The target is a DUF4387 domain-containing protein from Pseudomonadota, possibly a single domain of a longer chain.

Target sequence: MTKLGDVVERIRSKNAGPFWITVDIFCGDLEVFNLVRNTVTIPLVLQLTKVPIEALKRFELEDLMVVKFSFHRQEIQGSRGDRDMHGAQIANLFLELNIKVLV

Starting binder, a 124-residue nanobody (VHH): QVQLVESGGGLVQAGGSLRLSCAASERLSSFLDMGWFRQAPGKEREFVAAISILFGPTDYADSVKGRFTISRDNNKNTISLQMNSLKPEDTAVYYCAARSAADMPDLDLKWKHWGQGTQVTVSS

The two are predicted to dock like this:
């Protein structure tokens, strides 16, 4: 098991207006991009972040070697008091995510 | 070709009220967020209010909180801005804006769909 953050070039989270947070996984090259696209799936990310499926969008930007996830903020629905810090917490979840790298 | 058309602007005395409407050329369910921006002469365009179409929460600029209310009508494909307790500082061209799921791959997720604007003038 290998941490995603140790395999990819960079993971960045960013506010996308008042209701959305994006997480971009910069893979760096095609081999890593194919690994990430095949291992960091919607079911895995739903389990990781505990958001409802309609609050999550996933994109593969092969020209940029980026796998992108966009999340609708759940702050109005929950007891989360740290609304602006929620994006940083999500990025940390991705950095520490364990993935299988098969030889 | 998303089209947004604002209406309801006009001249109103300070302390008065106005209701703006924005009609969309598509069903509201095709959008992620919709909102209102304004631009006074000589100033940059500024955020006023937004509503999440998907889940319903709203957000407001501090300068309008408690005075302005954004709402939607899915049947009419419109959003509205109820503006109460208007001040001369609220004088501006008001723009309706939207973003759709098709805009989401954009790394910045900018507001890409804009109306033509409607003038609001608040006299003292």
């Amino acid at each position: 098991m290998t941490k995603l953050g140790d395999v990819v070039e960079r993971i960045r989270s960013k506010n996308a207006g008042p209701f959305w947070i994006t997480v971009d996984i910069f893979c760096g090259d095609l081999e890593v991009f194919n690994l990430v696209r095949n291992t960091v799936t919607i079911p895995l990310v739903l389990q990781l972040t505990k958001v409802p499926i309609e609050a999550l969008k996933r994109f593969e930007l092969e020209d940029l070697m980026v796998v992108k996830f966009s999340f609708h903020r759940q702050e109005i629905q929950g007891s989360r008091g740290d609304r602006d810090m929620h994006g940083a917490q999500i990025a940390n979840l991705f950095l520490e995510l364990n993935i299988k790298v098969l030889v | 070709q998303v089209q947004l058309v604002e209406s309801g602007g006009g001249l109103v005395q300070a302390g008065g009220s106005l209701r703006l409407s924005c009609a969309a050329s598509e069903r509201l369910s095709s959008f992620l967020d919709m909102g209102w921006f304004r631009q006074a002469p000589g100033k940059e365009r500024e955020f006023v209010a937004a509503i999440s179409i998907l889940f319903g929460p709203t957000d407001y600029a501090d300068s309008v909180k408690g005075r302005f209310t954004i709402s939607r009508d899915n049947n009419k494909n419109t959003i509205s801005l109820q503006m109460n307790s208007l001040k001369p500082e609220d004088t501006a061209v008001y723009y309706c804006a939207a973003r759709s799921a098709a805009d989401m791959p954009d790394l910045d997720l900018k507001w890409k769909h804009w109306g033509q604007g409607t003038q609001v003038t608040v006299s003292s």

Numbering is sequential along each chain, not by an antibody scheme. Nothing here is measured: every structure and every outcome is a computed prediction.

The site spans target strands bearing hydrophobic side chains (Trp20, Phe26, Phe59, Leu61) among polar and charged ones (Arg12, Lys14, Lys57, Lys68, His72). It also takes in the Gly17–Phe19 loop and the helical residues Glu54, Ala55 and Leu64. Each trial makes replacements in the baseline, the best binder design so far.

## Trial 1: p.Leu54Ile + p.Pro105Gly

Binder Leu54, in CDR2, rests on target Trp20, and Pro105, in CDR3, on target Phe59. Once both replacements are in the sequence, predicted affinity is higher, and the pair enters the baseline.

Ile54 stays on target Trp20, while Gly105 only grazes the surface. Binder Leu109 gains target Lys14 and Thr22, though other contacts go, including Asp108's salt bridge to target Lys14. Glycine may let CDR3 settle more comfortably, but neither replacement is tested alone.

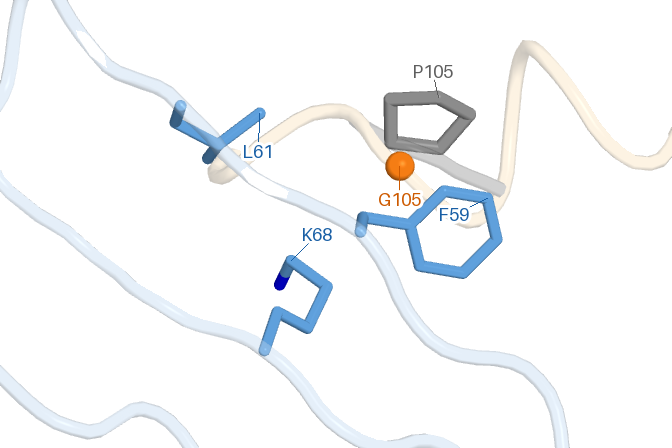
Binder p.Pro105Gly, with the old residue in gray, the new in orange and target Phe59, Leu61 and Lys68 in blue. In every panel, a dashed line is a polar contact in that particular model; the description keeps to bonds found in a majority of the models.

## Trial 2: p.Asp33Ser + p.Phe55Ser

Binder Asp33, in CDR1, lies against target Phe19 and hydrogen-bonds to Trp20. Binder Phe55 covers target Glu54, Ala55 and His72. This variant is expected to bind far less tightly than the baseline.

No reliable bound arrangement emerges. Serine may be too small to supply either the aspartate's reach or the ring's surface.

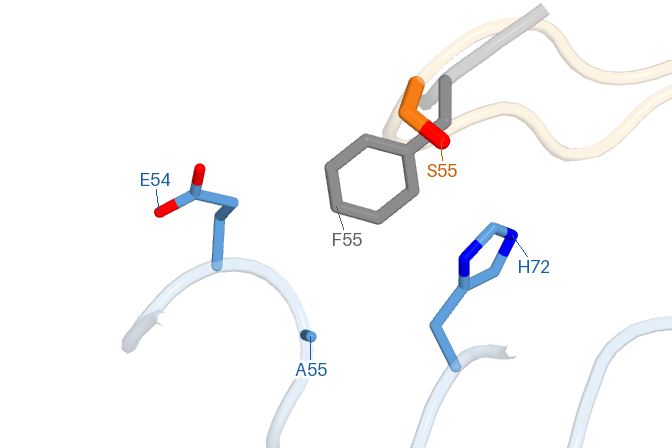
Binder p.Phe55Ser beside target Glu54, Ala55 and His72.

## Trial 3: p.Leu32Asp + p.Ile54Val

Binder Leu32 and Ile54 both lean on target Trp20. The predicted effect on target engagement is a reduction from the baseline.

Asp32 keeps that contact and adds a salt bridge to target Lys57, but Val54 only brushes target Trp20 and Glu54. The new charge pair probably fails to repay the lost hydrophobic cover around the indole.

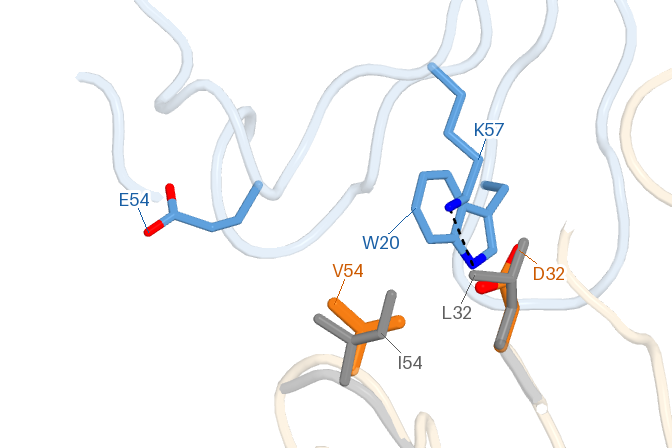
Binder p.Leu32Asp + p.Ile54Val with target Trp20, Glu54 and Lys57.

## Trial 4: p.Asp33Asn + p.Ser52Thr + p.Ile54Leu + p.Arg99Lys

Binder Asp33, Ser52 and Arg99 hydrogen-bond to target Trp20, His72 and the Ala16 backbone, respectively, and Ile54 touches target Trp20. In this mutant, modelled binding is greatly diminished.

The binder's placement is uncertain. Each replacement is conservative, but hydrogen bonds depend on geometry, and altering several partners together may be too much.

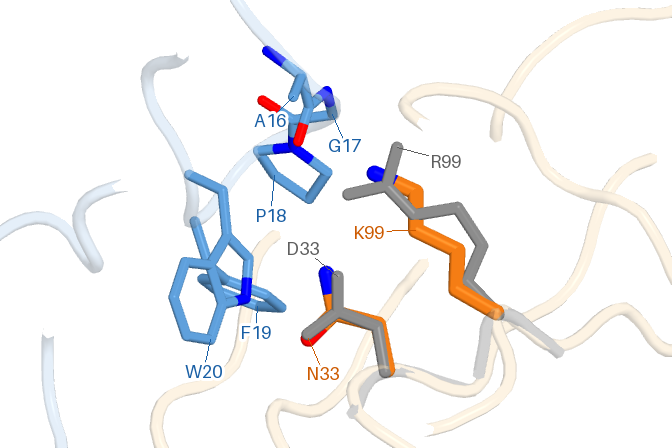
Binder p.Arg99Lys + p.Asp33Asn, laid onto the earlier design's pose, with target Ala16 through Trp20.

## Trial 5: p.Ser52Glu + p.Leu107Met

Binder Ser52 sits against target Phe19 and His72, and Leu107 against target Phe26, Leu61 and Leu64. Carrying these replacements, the nanobody is predicted to be a much weaker binder than the baseline.

Glu52 still hydrogen-bonds to target His72, and Met107 keeps its hydrophobic partners while reaching target Asp24. The contacts do not explain the drop, though burying a charge at position 52 could be costly.

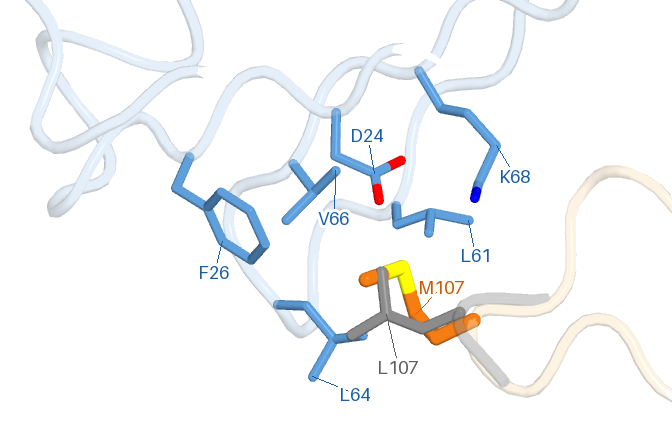
Binder p.Leu107Met among target Asp24, Phe26, Leu61 and Leu64.

## Trial 6: p.Ser52Tyr + p.Phe55Leu + p.Ala101Leu + p.Leu109Pro

Binder Ser52 and Phe55 share target His72, Ala101 skims target Phe59, and Leu109 meets target Lys14, Ala16 and Thr22. Relative to the baseline, this combination is predicted to bind far worse.

The complex cannot be modelled with confidence. Tyrosine may crowd the serine's space, and proline may distort CDR3.

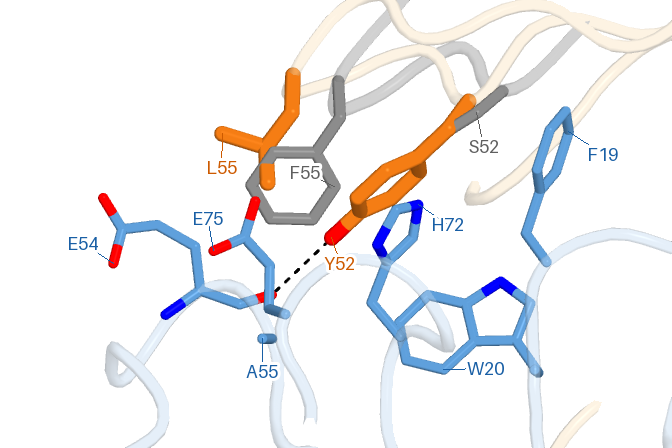
Binder p.Ser52Tyr + p.Phe55Leu near target Phe19, Trp20, Glu54, Ala55 and His72.

## Trial 7: p.Phe55Tyr + p.Asp106Asn

Binder Phe55 lies over target Glu54, Ala55 and His72, while Asp106 just reaches target Lys68. With these replacements in place, computed affinity is much lower.

Tyr55 keeps the ring's contacts and hydrogen-bonds to the backbone of target Glu54 and Ala55. However, binder Asp33 loses its bond to target Trp20, and Leu109 leaves target Lys14 and Ala16. Accommodating the hydroxyl may shift the binder at the expense of distant contacts.

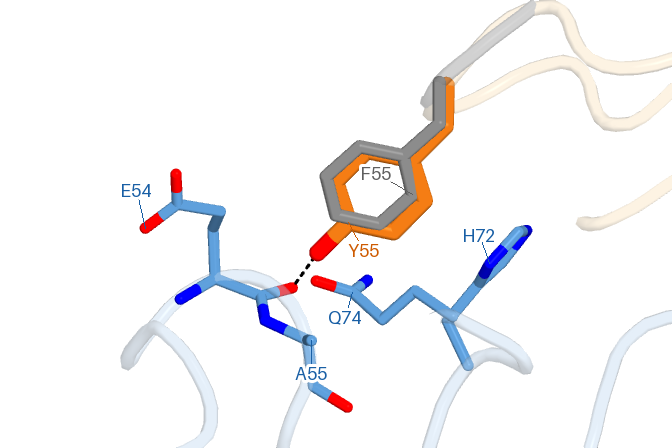
Binder p.Phe55Tyr with target Glu54, Ala55, His72 and Gln74.

## Trial 8: p.Ser52Phe + p.Leu107Ile

Binder Ser52 hydrogen-bonds to target His72, and Leu107 occupies the target patch of Phe26, Leu61 and Leu64. The variant should, by prediction, bind far less tightly than the baseline.

There is no dependable structure to inspect. Phenylalanine adds bulk and removes the hydroxyl, while isoleucine branches closer to the backbone; either could spoil the fit.

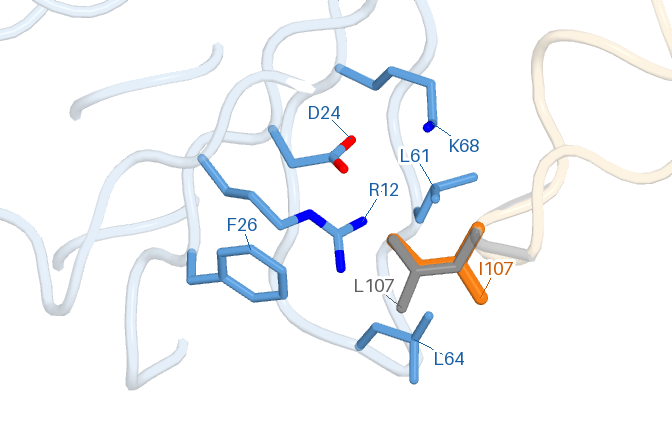
Binder p.Leu107Ile beside target Phe26, Leu61, Leu64 and Lys68.

## Trial 9: p.Pro57Ser + p.Asp59Ser + p.Arg99Met + p.Ala101Gln

Binder Pro57 touches target Phe19, and Asp59 touches target Pro18 and Phe19. Binder Arg99 hydrogen-bonds to the target Ala16 backbone, and Ala101 grazes target Phe59. Predicted target engagement improves, and all four replacements join the baseline.

Both serines keep their predecessors' contacts, Met99 rests on target Ala16, and Gln101 has no steady partner. Binder Phe47 and Ala50 gain target Pro18, Met104 trades target Ser70 for Lys57, and Leu109 loses target Lys14. Small, neutral side chains may let the target's nonpolar loop sit closer, although the credit belongs to the set.

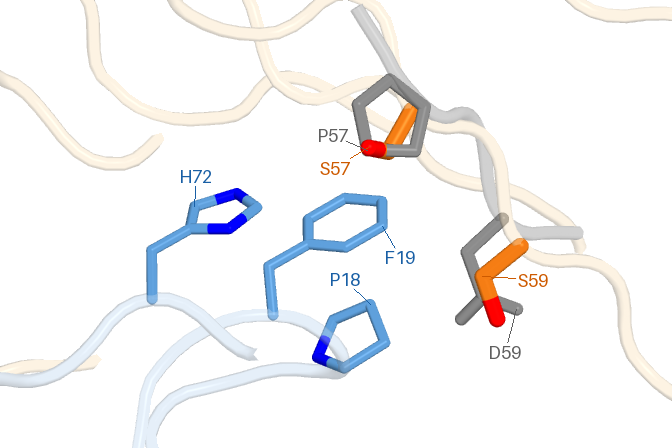
Binder p.Asp59Ser + p.Pro57Ser with target Pro18, Phe19 and His72.

## Trial 10: p.Met104Ala + p.Trp111Phe

Binder Met104 spans target Trp20, Lys57 and Phe59, and Trp111 lies on target Gly17. In this mutant, predicted binding is roughly preserved, and the baseline stands.

Ala104 keeps only target Phe59, and Phe111 moves to target Pro18. Binder Leu32 gains target Lys57 and Ile54 gains target Trp20, perhaps compensating for the missing methionine. Binder Asp108 loses a salt bridge to target Arg12.

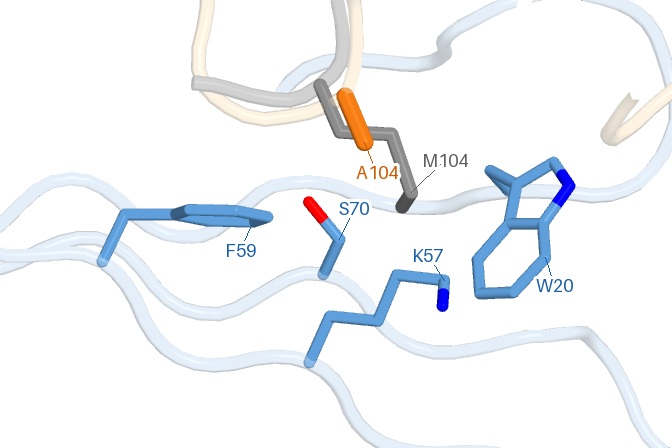
Binder p.Met104Ala with target Trp20, Lys57, Phe59 and Ser70.

## Trial 11: p.Ile54Leu + p.Ser59Asp + p.Met104Ala + p.Trp111Phe

The previous pair returns, with replacements at binder Ile54, now without a stable contact, and Ser59, which touches target Pro18 and Phe19. Carrying all four, the binder is predicted to be little different from the baseline, which is retained.

Leu54 meets target Glu54, and Asp59 forms salt bridges with target Arg80 and Arg83. Meanwhile binder Phe47 leaves target Pro18, and Leu107 loses target Phe26 and a backbone hydrogen bond to Lys68. Gains and losses plausibly cancel.

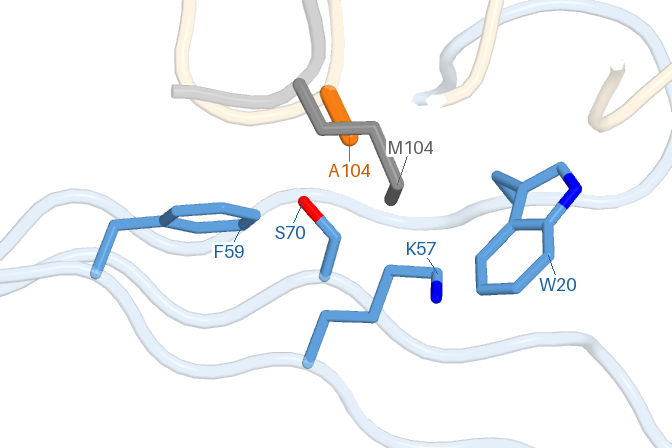
Target Trp20, Lys57, Phe59 and Ser70 around binder p.Met104Ala.

## Trial 12: p.Ile53Phe + p.Asp103Glu + p.Met104Ala + p.Lys110Glu

Of these binder residues, only Met104 has steady partners: target Trp20, Lys57 and Phe59. Relative to the baseline, the variant is predicted to bind better, and all four replacements carry forward.

Ala104 retains target Phe59, while the other three still make no lasting contact. Binder Ile54 gains target His72, and Leu32 loosens from target Trp20. These contacts leave the gain unexplained. Since Ala104 also appears in two neutral trials, the others may contribute, perhaps through loop shape or a more negative CDR3 facing the target's basic residues.

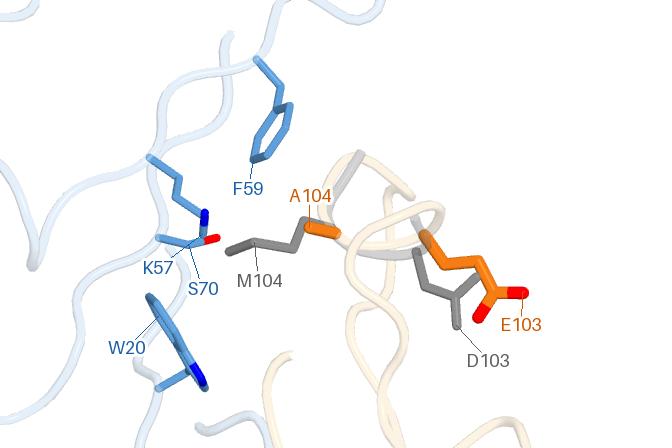
Binder p.Met104Ala + p.Asp103Glu with target Trp20, Lys57, Phe59 and Ser70.

## Trial 13: p.Asp33Glu + p.Ala50Ser + p.Ile51Gly + p.Gly105Ala

Binder Asp33 hydrogen-bonds to target Trp20, and Ala50 abuts target Pro18 and Phe19. Binder Ile51 skims target Phe19, and Gly105 skims target Phe59, Leu61 and Lys68. Once these are replaced, expected affinity is far lower.

No trustworthy complex results. Glutamate may overshoot the hydrogen-bond position, and glycine may loosen the base of CDR2.

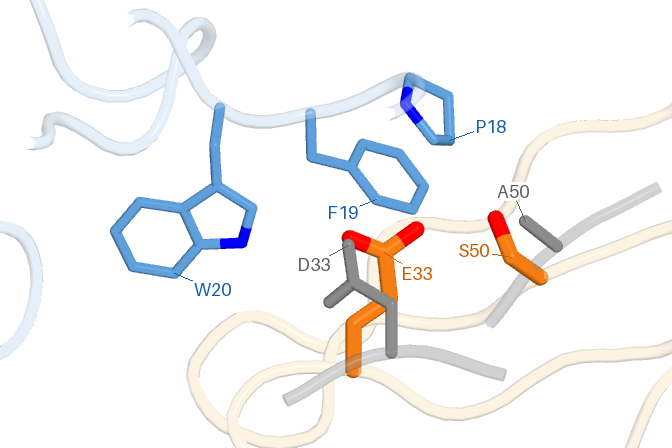
Binder p.Asp33Glu + p.Ala50Ser beside target Pro18, Phe19 and Trp20.

## Trial 14: p.Leu32Lys + p.Phe55Gly

Binder Leu32 lightly touches target Trp20 and Lys57, while Phe55 covers target Glu54, Ala55 and His72. The variant is expected to bind much less tightly than the baseline.

Its position on the target is unresolved. Losing the whole ring is a likely cause, and the new lysine may also repel target Lys57.

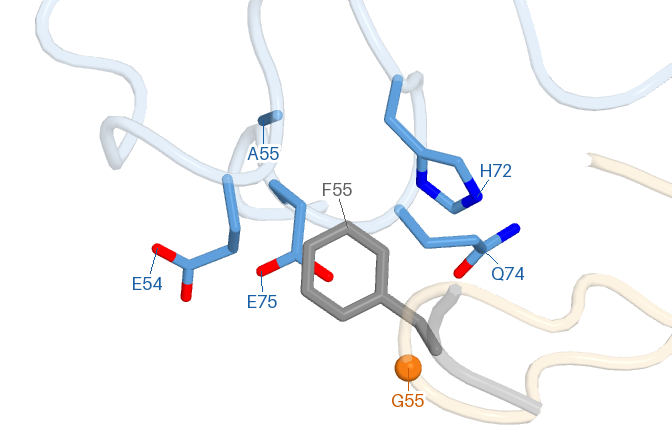
Binder p.Phe55Gly near target Glu54, Ala55 and His72.

## Trial 15: p.Phe55Leu + p.Gly105Ala

Binder Phe55 contacts target Glu54, Ala55 and His72, and Gly105 brushes target Phe59, Leu61 and Lys68. In this mutant, computed binding is sharply diminished.

Leu55 keeps only target His72. Ala105 gains a firmer hold on target Leu61, but binder Ala104 and Leu107 lose target Phe59 and Phe26, respectively. Reduced cover at position 55 and a nudged CDR3 may outweigh the return of binder Leu32 and Ile54 to target Trp20.

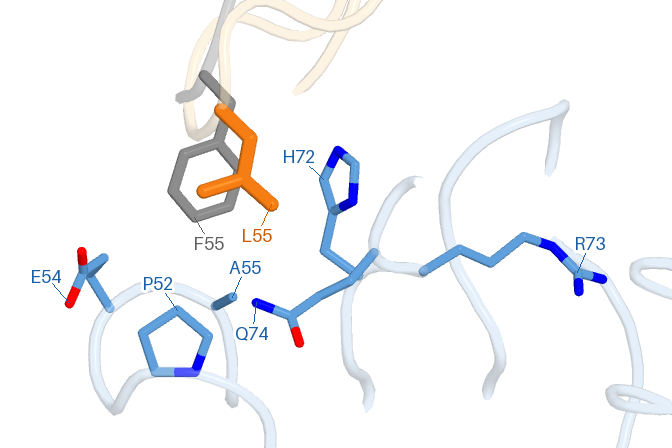
Binder p.Phe55Leu with target Glu54, Ala55, His72 and Gln74.

## Trial 16: p.Leu32Lys + p.Asp33Glu

Binder Leu32 grazes target Trp20 and Lys57, and Asp33 engages target Phe19 and Trp20. Carrying this pair, the nanobody is predicted to be a far weaker binder than the baseline.

No clear binding mode appears. Both replacements have featured in earlier large losses, consistent with a poor fit for long, charged side chains here, though neither is isolated.

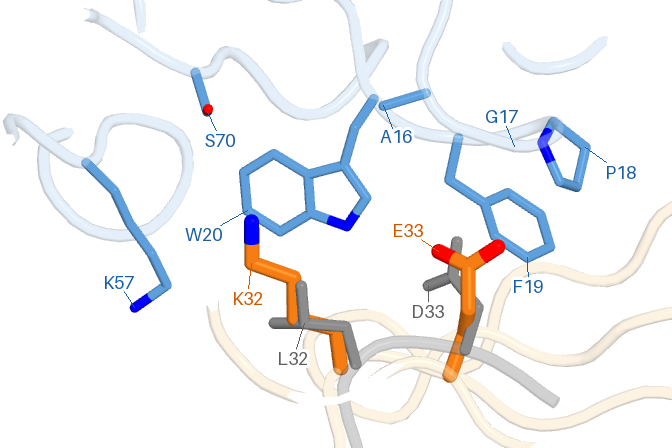
Binder p.Asp33Glu + p.Leu32Lys near target Phe19, Trp20 and Lys57.

## Trial 17: p.Asp33Lys + p.Ile51Leu + p.Ser57Asp + p.Leu107Met

Binder Asp33, Ser57 and, marginally, Ile51 touch target Phe19. Binder Leu107 sits on its hydrophobic patch, with a backbone hydrogen bond to target Lys68. Relative to the baseline, predicted binding is far worse.

The modelled placement is unreliable. Lysine cannot accept a hydrogen bond from target Trp20, and a new charge beside target Phe19 may add to the penalty.

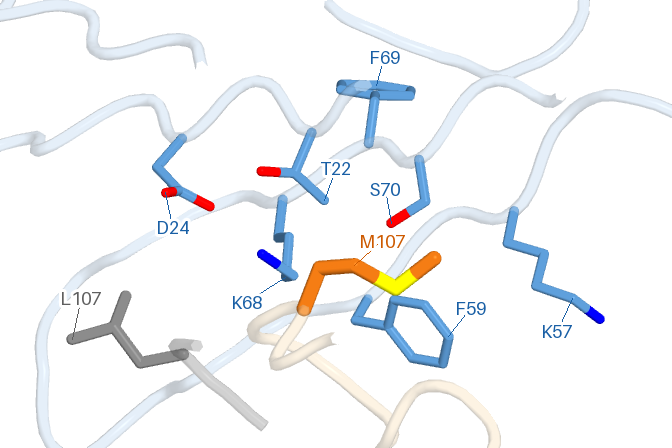
Binder p.Leu107Met, laid onto the earlier design's pose, with target Thr22, Asp24, Phe59 and Lys68.

## Trial 18: p.Ile54Leu + p.Ser57Pro + p.Gln101Ala + p.Trp111Phe

Binder Ile54, Ser57 and Trp111 contact target His72, Phe19 and Gly17, respectively, and Gln101 just reaches target Lys57. Once the replacements are in, three of them restoring starting residues, predicted affinity is lower.

Leu54 shifts to target Trp20 and Glu54, Pro57 adds target Ile76, and Phe111 only skims target Gly17. Despite further gains, binder Ser52, Ala104 and Leu107 lose packing against target His72, Phe59 and Phe26, respectively, which may matter more.

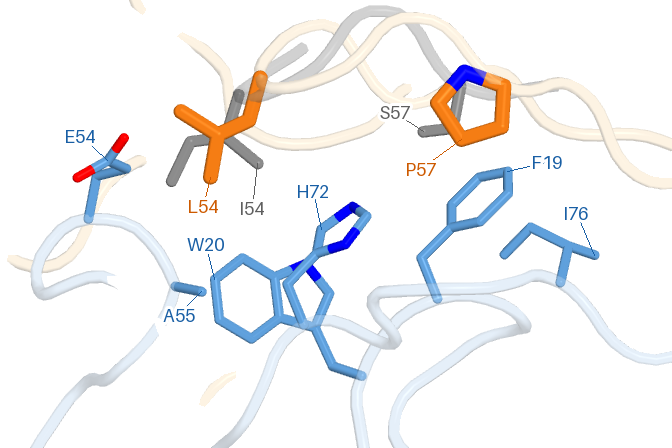
Binder p.Ile54Leu + p.Ser57Pro with target Phe19, Trp20, Glu54, His72 and Ile76.

## The resulting design

The best design comes from trial 12 and includes the replacements of trials 1 and 9. It is predicted to bind far better than the starting nanobody, with a confidently modelled interface.

Final sequence: QVQLVESGGGLVQAGGSLRLSCAASERLSSFLDMGWFRQAPGKEREFVAAISFIFGSTSYADSVKGRFTISRDNNKNTISLQMNSLKPEDTAVYYCAAMSQAEAGDLDLEWKHWGQGTQVTVSS

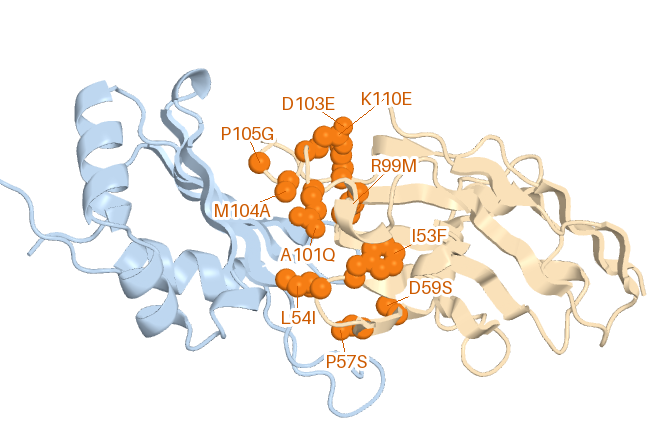
The whole final complex, with the target in pale blue, the binder in pale orange and side chains that differ from the start as orange spheres.

## What this target wants

Every trial combines replacements, so preferences at single positions are inferences. Around target Pro18, Phe19 and Trp20, the predictions favor compact binder residues: Asp33 to hydrogen-bond to the indole, Ala50, Ser57 and Ser59 against the loop, and Ser52 to hydrogen-bond to target His72. Framework Phe47 adds contact with target Pro18, Ile54 meets target His72, and Phe55 lays a plain aromatic ring over target Glu54, Ala55 and His72.

In CDR3, they favor Leu107 on target Phe26, Leu61 and Leu64, and hydrophobic Met99, Leu109 and Trp111 around target Ala16 and Gly17. Acidic Asp108 pairs with target Arg12 and Lys14 in the final model, and binder positions 104 and 105 can be as small as alanine and glycine.

The predictions argue against enlarging binder Ser52 or Gly105, placing a charge at position 32, or replacing Asp33, Phe55 or Leu107, even conservatively. They also give no reason to pursue an extra salt bridge or hydrogen bond at the cost of existing packing.